# Antibody Fv variants against the ribonuclease P protein component

The target is the ribonuclease P protein component from Oscillospiraceae.

Target sequence: MNKQPKPLTLTLNKEFRHAYYQGKSCATPYFILYLVRGRTGMRRYGITTSKKLGGAVQRNRARRLLRTAVWALADELPPGKDLVFVARERILSAKSPEVAAALRSALQRVQREPASGVSRRRGKPPAKKAAVPAGSGKEA

Starting Fv, numbered sequentially along each chain: VH: QVQLVQSGAEVKKPGASVKVSCKASGYGFDFNVIVWVRQAPGQGLEWMGDLFTEIGLLFYSENFKGRVTMTRDTSTSTVYMELSSLRSEDTAVYYCARLVMTKTLRMHWGQGTLVTVSS VL: DIQMTQSPSSLSASVGDRVTITCQASQDAGRSVSWYQQKPGKAPKLLIYYRDKLSDGVPSRFSGSGSGQDYTLTISSLQPEDFATYYCLQTSGTTSTFGQGTKLEIK

Here is the predicted structure of the unmutated complex.
Amino acid sequence: MNKQPKPLTLTLNKEFRHAYYQGKSCATPYFILYLVRGRTGMRRYGITTSKKLGGAVQRNRARRLLRTAVWALADELPPGKDLVFVARERILSAKSPEVAAALRSALQRVQREPASGVSRRRGKPPAKKAAVPAGSGKEA
Amino acid sequence: QVQLVQSGAEVKKPGASVKVSCKASGYGFDFNVIVWVRQAPGQGLEWMGDLFTEIGLLFYSENFKGRVTMTRDTSTSTVYMELSSLRSEDTAVYYCARLVMTKTLRMHWGQGTLVTVSS
Amino acid sequence: DIQMTQSPSSLSASVGDRVTITCQASQDAGRSVSWYQQKPGKAPKLLIYYRDKLSDGVPSRFSGSGSGQDYTLTISSLQPEDFATYYCLQTSGTTSTFGQGTKLEIK
């Protein structure tokens, strides 16, 4: 019956720094998503772009695609959380449904942070991820 | 690979300024943070500030009361840290470091720059 | 600013020992804690980031843990190359603070 209110836009520099250093992140081909605790009951997001995306036209397209994905998934956004996006160049060749699908997947993955990283990382290397070939240097 | 090369050692008088450079070589990371850290002789590490290079955000330690200025020159892949109104207690090795987030967080350090402040 | 109180300030241990170093933050720093190793005359080296994630190329004998205000670096079986000074760093909010360091020496 009632739609969720549209998410609010982040405006504070310290909110971006906080998101980065809290480390709950998920990379996709189109963006990197950071998820952090925000103000109770609020859903906020911020979109960063860089000159590597190109000029104002390209950067505005990246923002629009991400904003559209956020609004498409507004009812699925975790309340009381801030979302911070870092746009990646590949987003410029994406269509809106692809970005929204990536966001839905990223939201699920980023929220699965372990209660303690010690027990899971310490006891068992992930068997399926142990076969990552020469993966330590990728994206370096 | 990424390598950070810092400018050479400097000797300064109190009240002067010093500008330390940190040049990166390497290719495209999705996101970078440059961190400046110093270490006085026989002392621990002290954070001075960080710069989120792709979005231009700057954060400074309040311990320096606005004496620190960080800038960058994207054409030469160089960042700078300038410390003004130098005092003898600013004698230290100054390090730059680069944090790069891909699938994991990686960090590369410069070799350090000794700045000596003496009368 | 969040202060980081690191203990002990120095520690003597033998190869093969389990070593624990702690940092207490003056406020909850969440996941915004990292650990560094430094040898004399060298730049620091990142060991643990985001509280409990192992940096690339760091041996699995190193681990990080903690919640709220208490953070721990553990070396499960000390090796000769682990004798160094260790620092925690909090990066919560708009500033960062190192602990004062722990010098780990051979017994």
């Amino acid at each position: 019956m009632n739609k969720q209110p549209k998410p609010l836009t982040l405006t504070l520099n310290k909110e971006f720094r906080h998101a980065y250093y809290q480390g709950k992140s998920c990379a996709t081909p189109y963006f990197i998503l950071y998820l952090v605790r925000g103000r109770t009951g609020m859903r906020r997001y911020g979109i960063t772009t860089s000159k590597k995306l190109g000029g104002a036209v390209q950067r505005n397209r990246a923002r629009r695609l991400l904003r559209t994905a956020v609004w498409a998934l507004a009812d699925e956004l975790p309340p009381g959380k801030d979302l911070v996006f870092v746009a990646r160049e590949r987003i410029l060749s994406a269509k809106s449904p692809e970005v929204a699908a990536a966001l839905r997947s990223a939201l699920q993955r980023v929220q699965r942070e372990p209660a303690s990283g010690v027990s899971r990382r310490r006891g068992k290397p992930p068997a399926k991820k142990a076969a990552v070939p020469a993966g330590s240097g990728k994206e370096a | 690979q990424v390598q950070l090369v810092q400018s050479g050692a400097e000797v300064k008088k109190p009240g002067a300024s010093v500008k330390v450079s940190c040049k990166a070589s390497g290719y495209g990371f999705d996101f970078n943070v440059i961190v400046w850290v110093r270490q006085a002789p026989g002392q621990g590490l002290e954070w001075m500030g960080d710069l989120f290079t792709e979005i231009g955000l700057l954060f400074y330690s309040e311990n320096f009361k606005g004496r620190v200025t960080m800038t960058r020159d994207t054409s030469t892949s160089t960042v700078y840290m300038e410390l003004s109104s130098l005092r003898s207690e600013d004698t230290a090795v100054y390090y730059c470091a680069r944090l790069v987030m891909t699938k994991t967080l990686r960090m590369h350090w410069g070799q350090g720059t000794l700045v000596t402040v003496s009368s | 600013d969040i202060q980081m109180t690191q203990s002990p300030s120095s520690l003597s241990a033998s190869v093969g020992d389990r070593v624990t170093i702690t940092c207490q933050a003056s406020q909850d720093a969440g996941r915004s804690v990292s650990w560094y190793q430094q040898k004399p005359g060298k730049a620091p080296k990142l060991l643990i980031y985001y509280r409990d994630k192992l940096s690339d190329g760091v041996p699995s004998r190193f681990s990080g843990s903690g919640s709220g205000q208490d953070y721990t670096l553990t070396i499960s079986s000390l090796q000769p190359e682990d004798f160094a000074t260790y620092y925690c760093l909090q990066t919560s909010g708009t500033t960062s603070t190192f602990g004062q360091g722990t010098k780990l020496e051979i017994k």

All structures and binding outcomes described here come from computation, and none has been measured.

## 1. Heavy-chain V33E/F59V/R106L and light-chain R31G

With heavy-chain V33E/F59V/R106L and light-chain R31G, the modelled interface deteriorates sharply, and the starting design remains the baseline. Originally, heavy-chain V33 packs against target Y20, F59 lies against target N13 and R17, and R106 is peripheral. Light-chain R31 hydrogen-bonds to target Q22 and rests on Q22 and K24. The variant cannot be placed reliably. Lost packing and an acid beside an aromatic ring are plausible but inseparable causes.

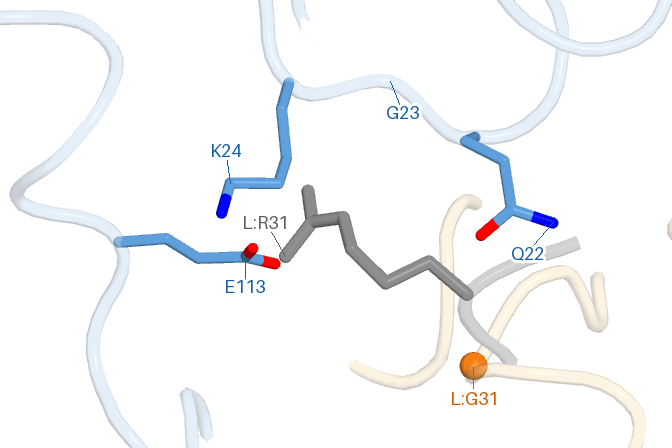
Light-chain R31G is overlaid on the earlier pose near target Q22, G23 and K24, with the old side chain gray, the new orange and the target blue. These views use one predicted model apiece and draw its polar contacts as dashes; the text counts only contacts that most of the models share.

## 2. Light-chain S32R/G93D

The modelled interface deteriorates under light-chain S32R/G93D, so the baseline stands. In it, S32 hydrogen-bonds to target Q22 and the backbone of target Y21, while the G93 backbone bonds to target R17. No dependable pose emerges for the variant. Arginine may be too large for the space serine occupies, although aspartate could also disturb CDR-L3.

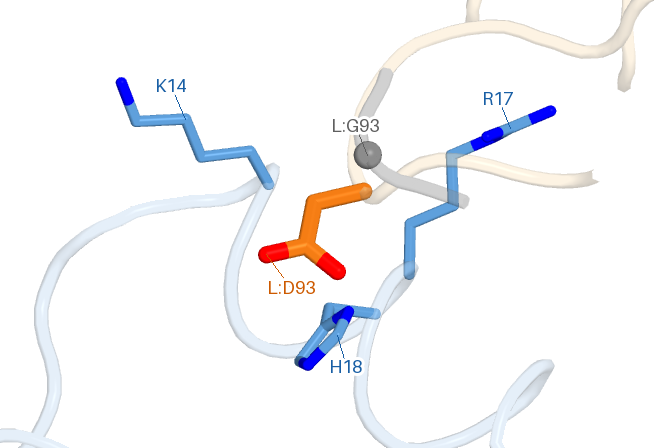
Light-chain G93D is overlaid on the earlier pose beside target K14, R17 and H18.

## 3. Heavy-chain L57N and light-chain T95D

Pairing heavy-chain L57N with light-chain T95D makes the modelled interface deteriorate severely, and neither is kept. L57 normally packs against target N13 and F16, and the T95 backbone hydrogen-bonds to target R17. The variant's position is uncertain. Polar asparagine probably suits a phenylalanine surface less well than leucine does, but its effect is not isolated.

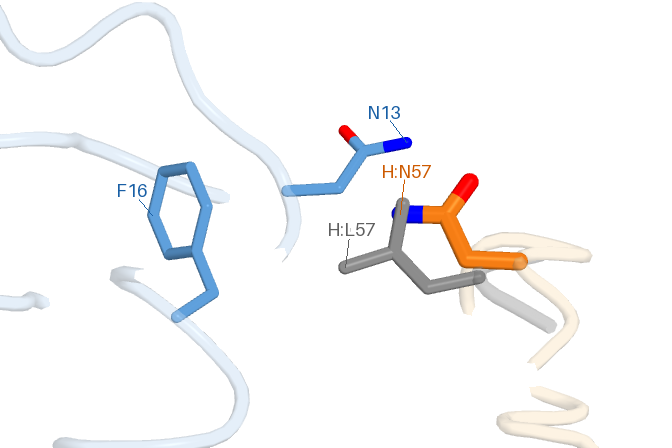
Heavy-chain L57N is superimposed on the earlier pose next to target N13 and F16.

## 4. Heavy-chain T102D

Heavy-chain T102D leaves the modelled interface essentially level with the baseline and is not adopted. This CDR-H3 threonine only grazes target K138. The aspartate, in a different pose, brushes target S25 and R120 without forming a salt bridge, which suggests that the position contributes little.

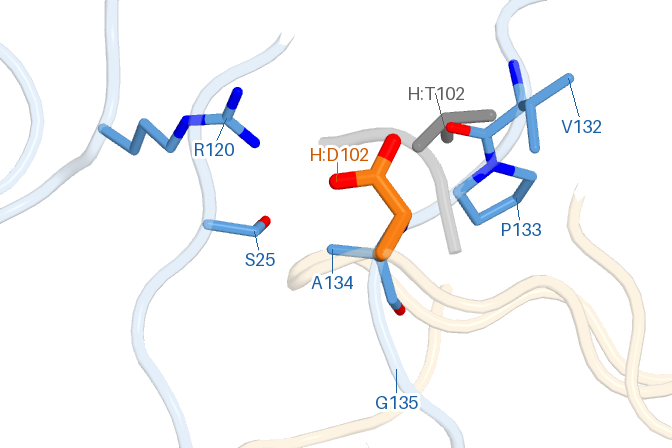
Heavy-chain T102D appears near target S25 and R120, with the old binder laid onto the new pose.

## 5. Light-chain G30A/K53N

With light-chain G30A/K53N, the modelled interface improves, and this variant becomes the baseline. Position 30 trades a marginal contact with target Q22 for one with target H18. N53 lightly touches target Q22, whereas K53 had no stable partner.

The larger changes accompany a shift in pose. Heavy-chain D30 gains a salt bridge to target K52, E54 a backbone hydrogen bond to target K51, and M101 packing on target Y20. Heavy-chain F29 loses its bond to target K52, and F31 leaves target Y20 and V86. Removing a lysine may help against this basic target, but neither replacement is tested alone.

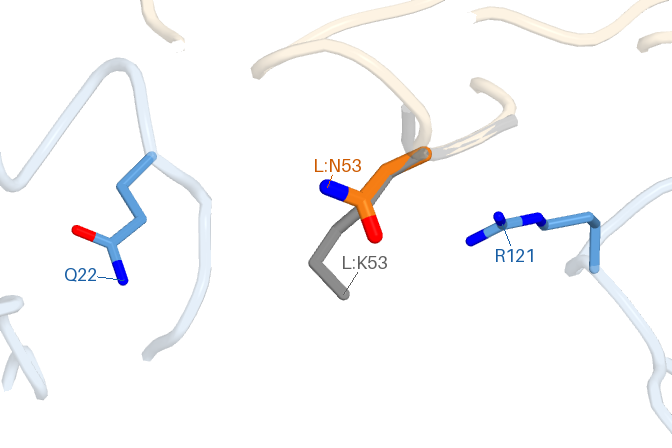
Light-chain K53N is shown near target Q22 and R121, with the old binder fitted to the new pose.

## 6. Light-chain T91V

Light-chain T91V causes the modelled interface to deteriorate markedly, and the baseline is retained. Valine packs against target Y21 as threonine does, but the backbone hydrogen bond to target R17 passes to light-chain S92. As the pose shifts, heavy-chain V33, E54 and M101 lose contacts with target Y20, K51 and G23, respectively. The side chains are similar in size, so the cost probably reflects how this baseline rearranges.

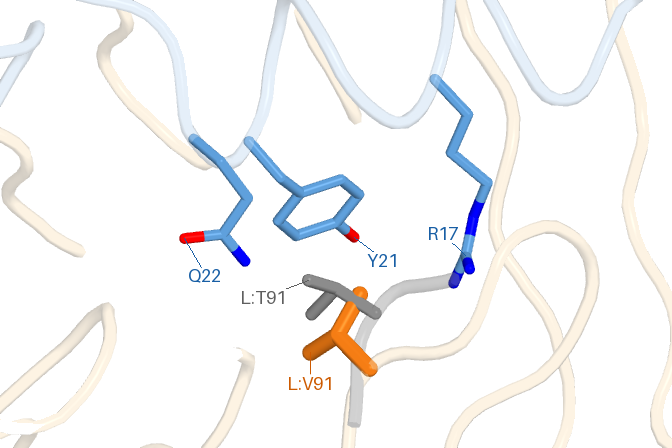
Light-chain T91V is shown with target R17, Y21 and Q22.

## 7. Heavy-chain D30N/G56S and light-chain L54Y/T91K

The modelled interface deteriorates steeply with heavy-chain D30N/G56S and light-chain L54Y/T91K, and all are discarded. In the baseline, heavy-chain D30 pairs with target K52, G56 skims target K51, and light-chain L54 has no regular partner. The variant finds no convincing pose. Asparagine cannot preserve the salt bridge, and lysine at light-chain 91 would bring positive charge near target R17, so either may contribute.

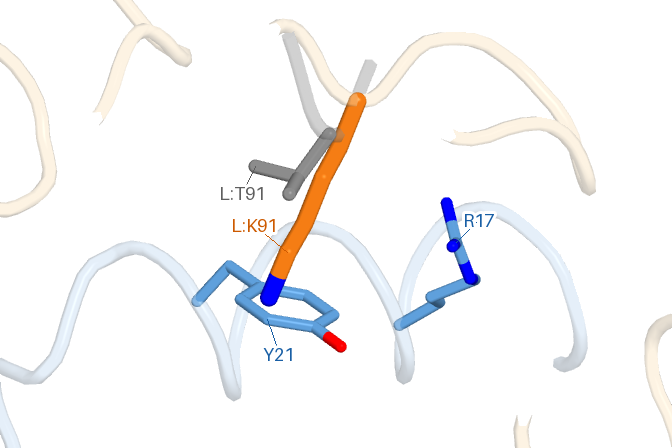
Light-chain T91K is overlaid on the earlier pose beside target R17 and Y21.

## 8. Light-chain T91V/G93S

Under light-chain T91V/G93S, the modelled interface again deteriorates sharply, leaving the baseline in place. V91 stays against target Y21 and S93 grazes target K14 and R17, but both positions lose their backbone bonds to R17, while light-chain S92 gains one. Heavy-chain F31 returns to target Y20 and V86, yet the E54 and M101 contacts lost in step 6 disappear again. Serine apparently cannot compensate for valine here.

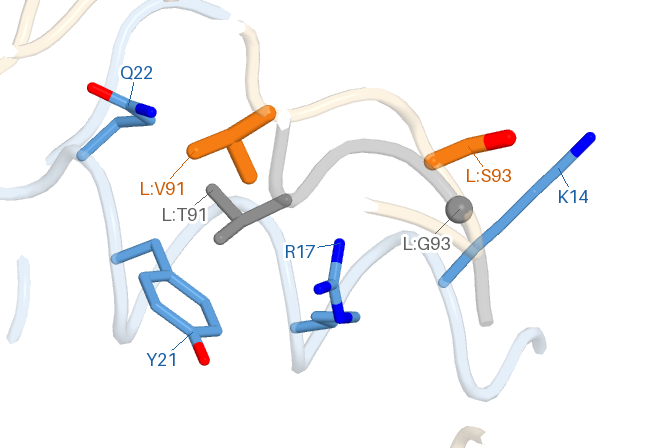
Light-chain T91V/G93S is shown among target K14, R17, Y21 and Q22.

## 9. Heavy-chain L99A/T104A

Heavy-chain L99A/T104A makes the modelled interface deteriorate and is not carried forward. L99 packs against target Y20 and Y21 and bonds to Y20 through its backbone, whereas A99 makes no lasting contact. Position 104 has no steady partner in either form. Heavy-chain V33 and M101 also leave target Y20, although I55 moves onto it. Losing leucine's nonpolar bulk is the likelier cause.

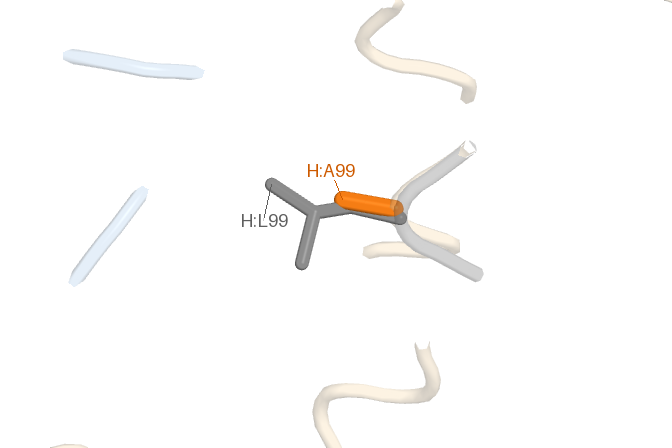
Heavy-chain L99A is shown with the old binder laid onto the new pose and no target residue close enough to draw.

## 10. Light-chain G93S

With light-chain G93S alone, the modelled interface deteriorates, and the baseline holds. Serine keeps glycine's backbone hydrogen bond to target R17, so the local contact does not explain the result. The penalty may come from the shifted pose, in which light-chain Y49 leaves target Q22 and Y50 loses its hydrogen bond to target H18.

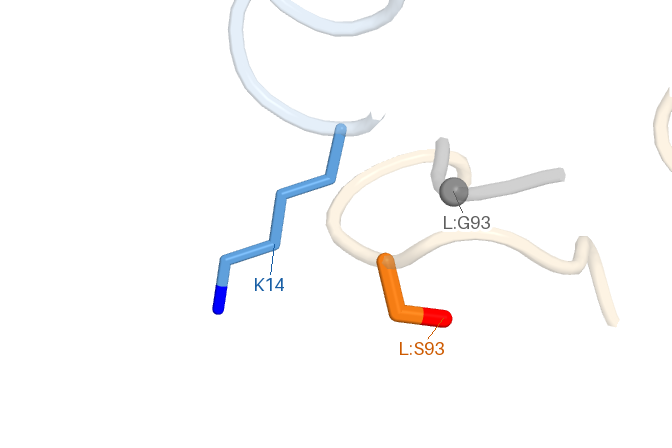
Light-chain G93S is shown beside target K14.

## 11. Heavy-chain K103R/L105A and light-chain T91I/G93A

The modelled interface deteriorates with heavy-chain K103R/L105A and light-chain T91I/G93A, so none is retained. In a different pose, heavy-chain 103 moves from the edge of target G23 to faint contacts with target S25 and R109, and 105 loses its slight touch on target Y20 and Y21. Light-chain I91 and A93 pack against target Y21 and K14, respectively, but neither bonds to target R17. That packing may not repay the lost hydrogen bonds.

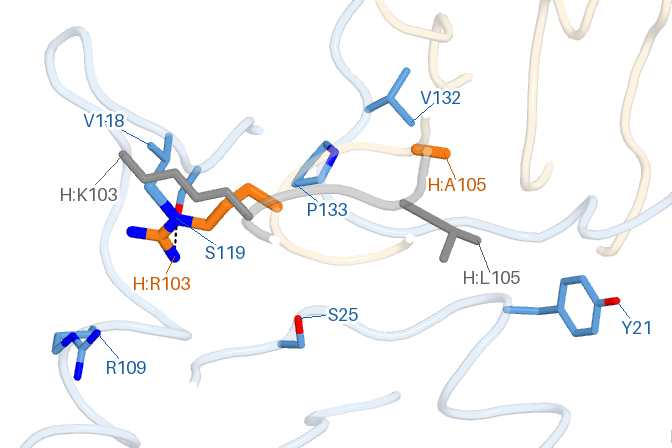
Heavy-chain K103R/L105A is shown with target residues including Y21, S25 and R109.

## 12. Heavy-chain M101E/T102Y/T104D and light-chain D52E

When heavy-chain M101E/T102Y/T104D joins light-chain D52E, the modelled interface deteriorates, and the baseline is kept. M101 packs against target Y20, G23, S25 and Y34, while glutamate only brushes the last two. The other replaced positions end up without stable contacts. Heavy-chain R106 gains hydrogen bonds to the target backbone at Y20, Y21 and G23, but contacts with target H18, R37 and K51 are lost elsewhere. Methionine probably suits this partly aromatic patch better than a carboxylate.

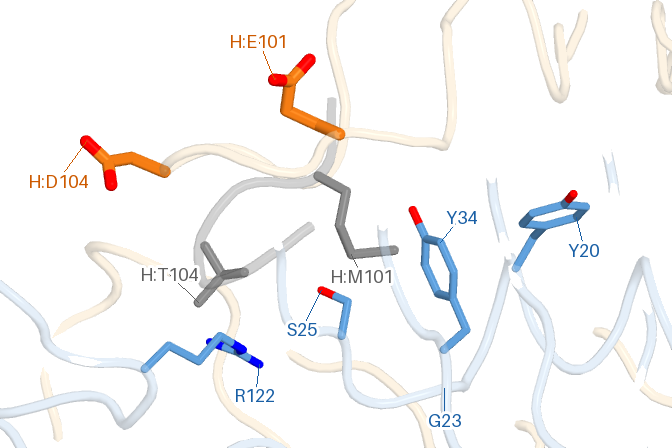
Heavy-chain M101E/T104D is shown with target Y20, G23, S25, Y34 and R122.

## 13. Heavy-chain V33A/T104A and light-chain A30G/G93S

With heavy-chain V33A/T104A and light-chain A30G/G93S, the modelled interface improves, giving a new baseline. Heavy-chain 33 gives up packing on target Y20 and just reaches target Y21, while 104 remains unengaged. Light-chain 30, glycine again, skims target Q22. Light-chain 93 exchanges its backbone bond to target R17 for packing on target K14 and H18.

Heavy-chain F31 regains target Y20 and V86, and E54 moves from target S50 and K51 to K52. Since G93S alone was unfavorable, the gain seems to depend on its companions. The smaller A33 may allow the Fv to settle differently, but no variant isolates this.

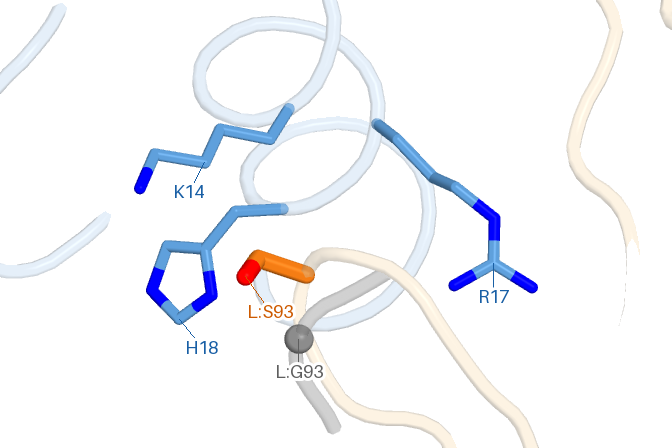
Light-chain G93S is shown by target K14, R17 and H18, with the old binder laid onto the new pose.

## 14. Light-chain T91V

On this baseline, light-chain T91V improves the modelled interface and is adopted. Both threonine and valine pack against target Y21 and bond to target Q22 through the backbone. The pose shifts, and light-chain R31 gains packing on target K24. Unlike in steps 6 and 8, position 91 has no bond to target R17 to lose, which may let a nonpolar side chain against the tyrosine ring pay off.

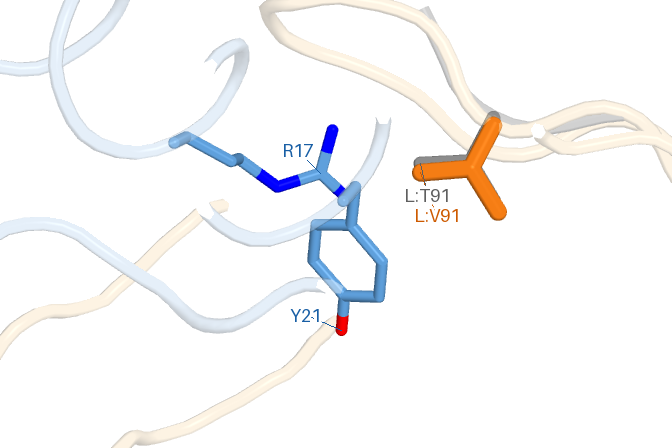
Light-chain T91V is shown near target R17 and Y21, with the old binder fitted to the new pose.

## 15. Heavy-chain L105P

After heavy-chain L105P, the modelled interface neither improves nor deteriorates appreciably, and the baseline stays. The pose shifts, but neither leucine nor proline holds a target contact, which probably explains the tolerance.

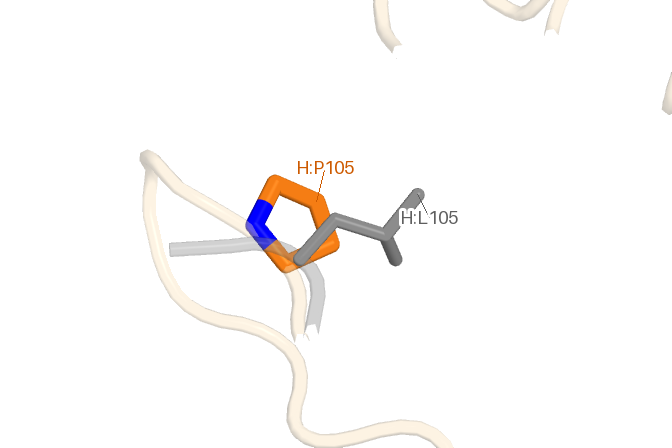
Heavy-chain L105P is shown with the old binder laid onto the new pose and no target residue within drawing range.

## Final design and target preferences

The best design comes from step 14 and carries heavy-chain V33A/T104A and light-chain K53N/T91V/G93S. Its modelled interface is confidently placed and greatly improved over the start.

Final sequence: VH: QVQLVQSGAEVKKPGASVKVSCKASGYGFDFNAIVWVRQAPGQGLEWMGDLFTEIGLLFYSENFKGRVTMTRDTSTSTVYMELSSLRSEDTAVYYCARLVMTKALRMHWGQGTLVTVSS VL: DIQMTQSPSSLSASVGDRVTITCQASQDAGRSVSWYQQKPGKAPKLLIYYRDNLSDGVPSRFSGSGSGQDYTLTISSLQPEDFATYYCLQVSSTTSTFGQGTKLEIK

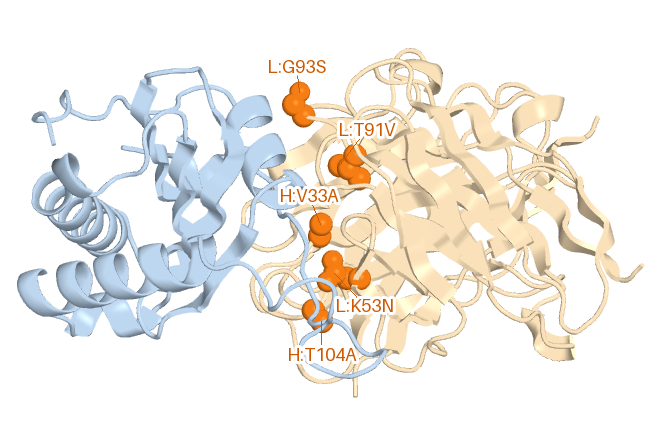
The final complex shows the target in pale blue, the binder in pale orange and side chains that differ from the start as orange spheres.

The predictions favor aromatic and nonpolar side chains around target Y20 and Y21, supplied by heavy-chain F31 and F52 and light-chain V91. Heavy-chain I55 extends the packing to target T48 and S50, while L57 and F59 cover target N13, with F59 also reaching K14 and R17.

Target R17 is the polar anchor, taking a salt bridge from heavy-chain D50 and hydrogen bonds from light-chain S96 and the S92 and T95 backbones. Target Y21 to K24 is held by light-chain R31 and small, polar S32, with backbone bonds from light-chain A29 and V91 to target Q22. Several of these positions are never varied, so their importance is inferred from contacts.

The predictions disfavor variants that shrink or add polarity to heavy-chain L57, F59, L99 or M101, or put large cations at light-chain 32 or 91, although these replacements occur only in combinations. No variant with an added acid improves the modelled interface, despite the target's basic character. Valine at light-chain 91 and serine at 93 are favored only alongside the other replacements of step 13, so neither should be assumed to transfer to another pose.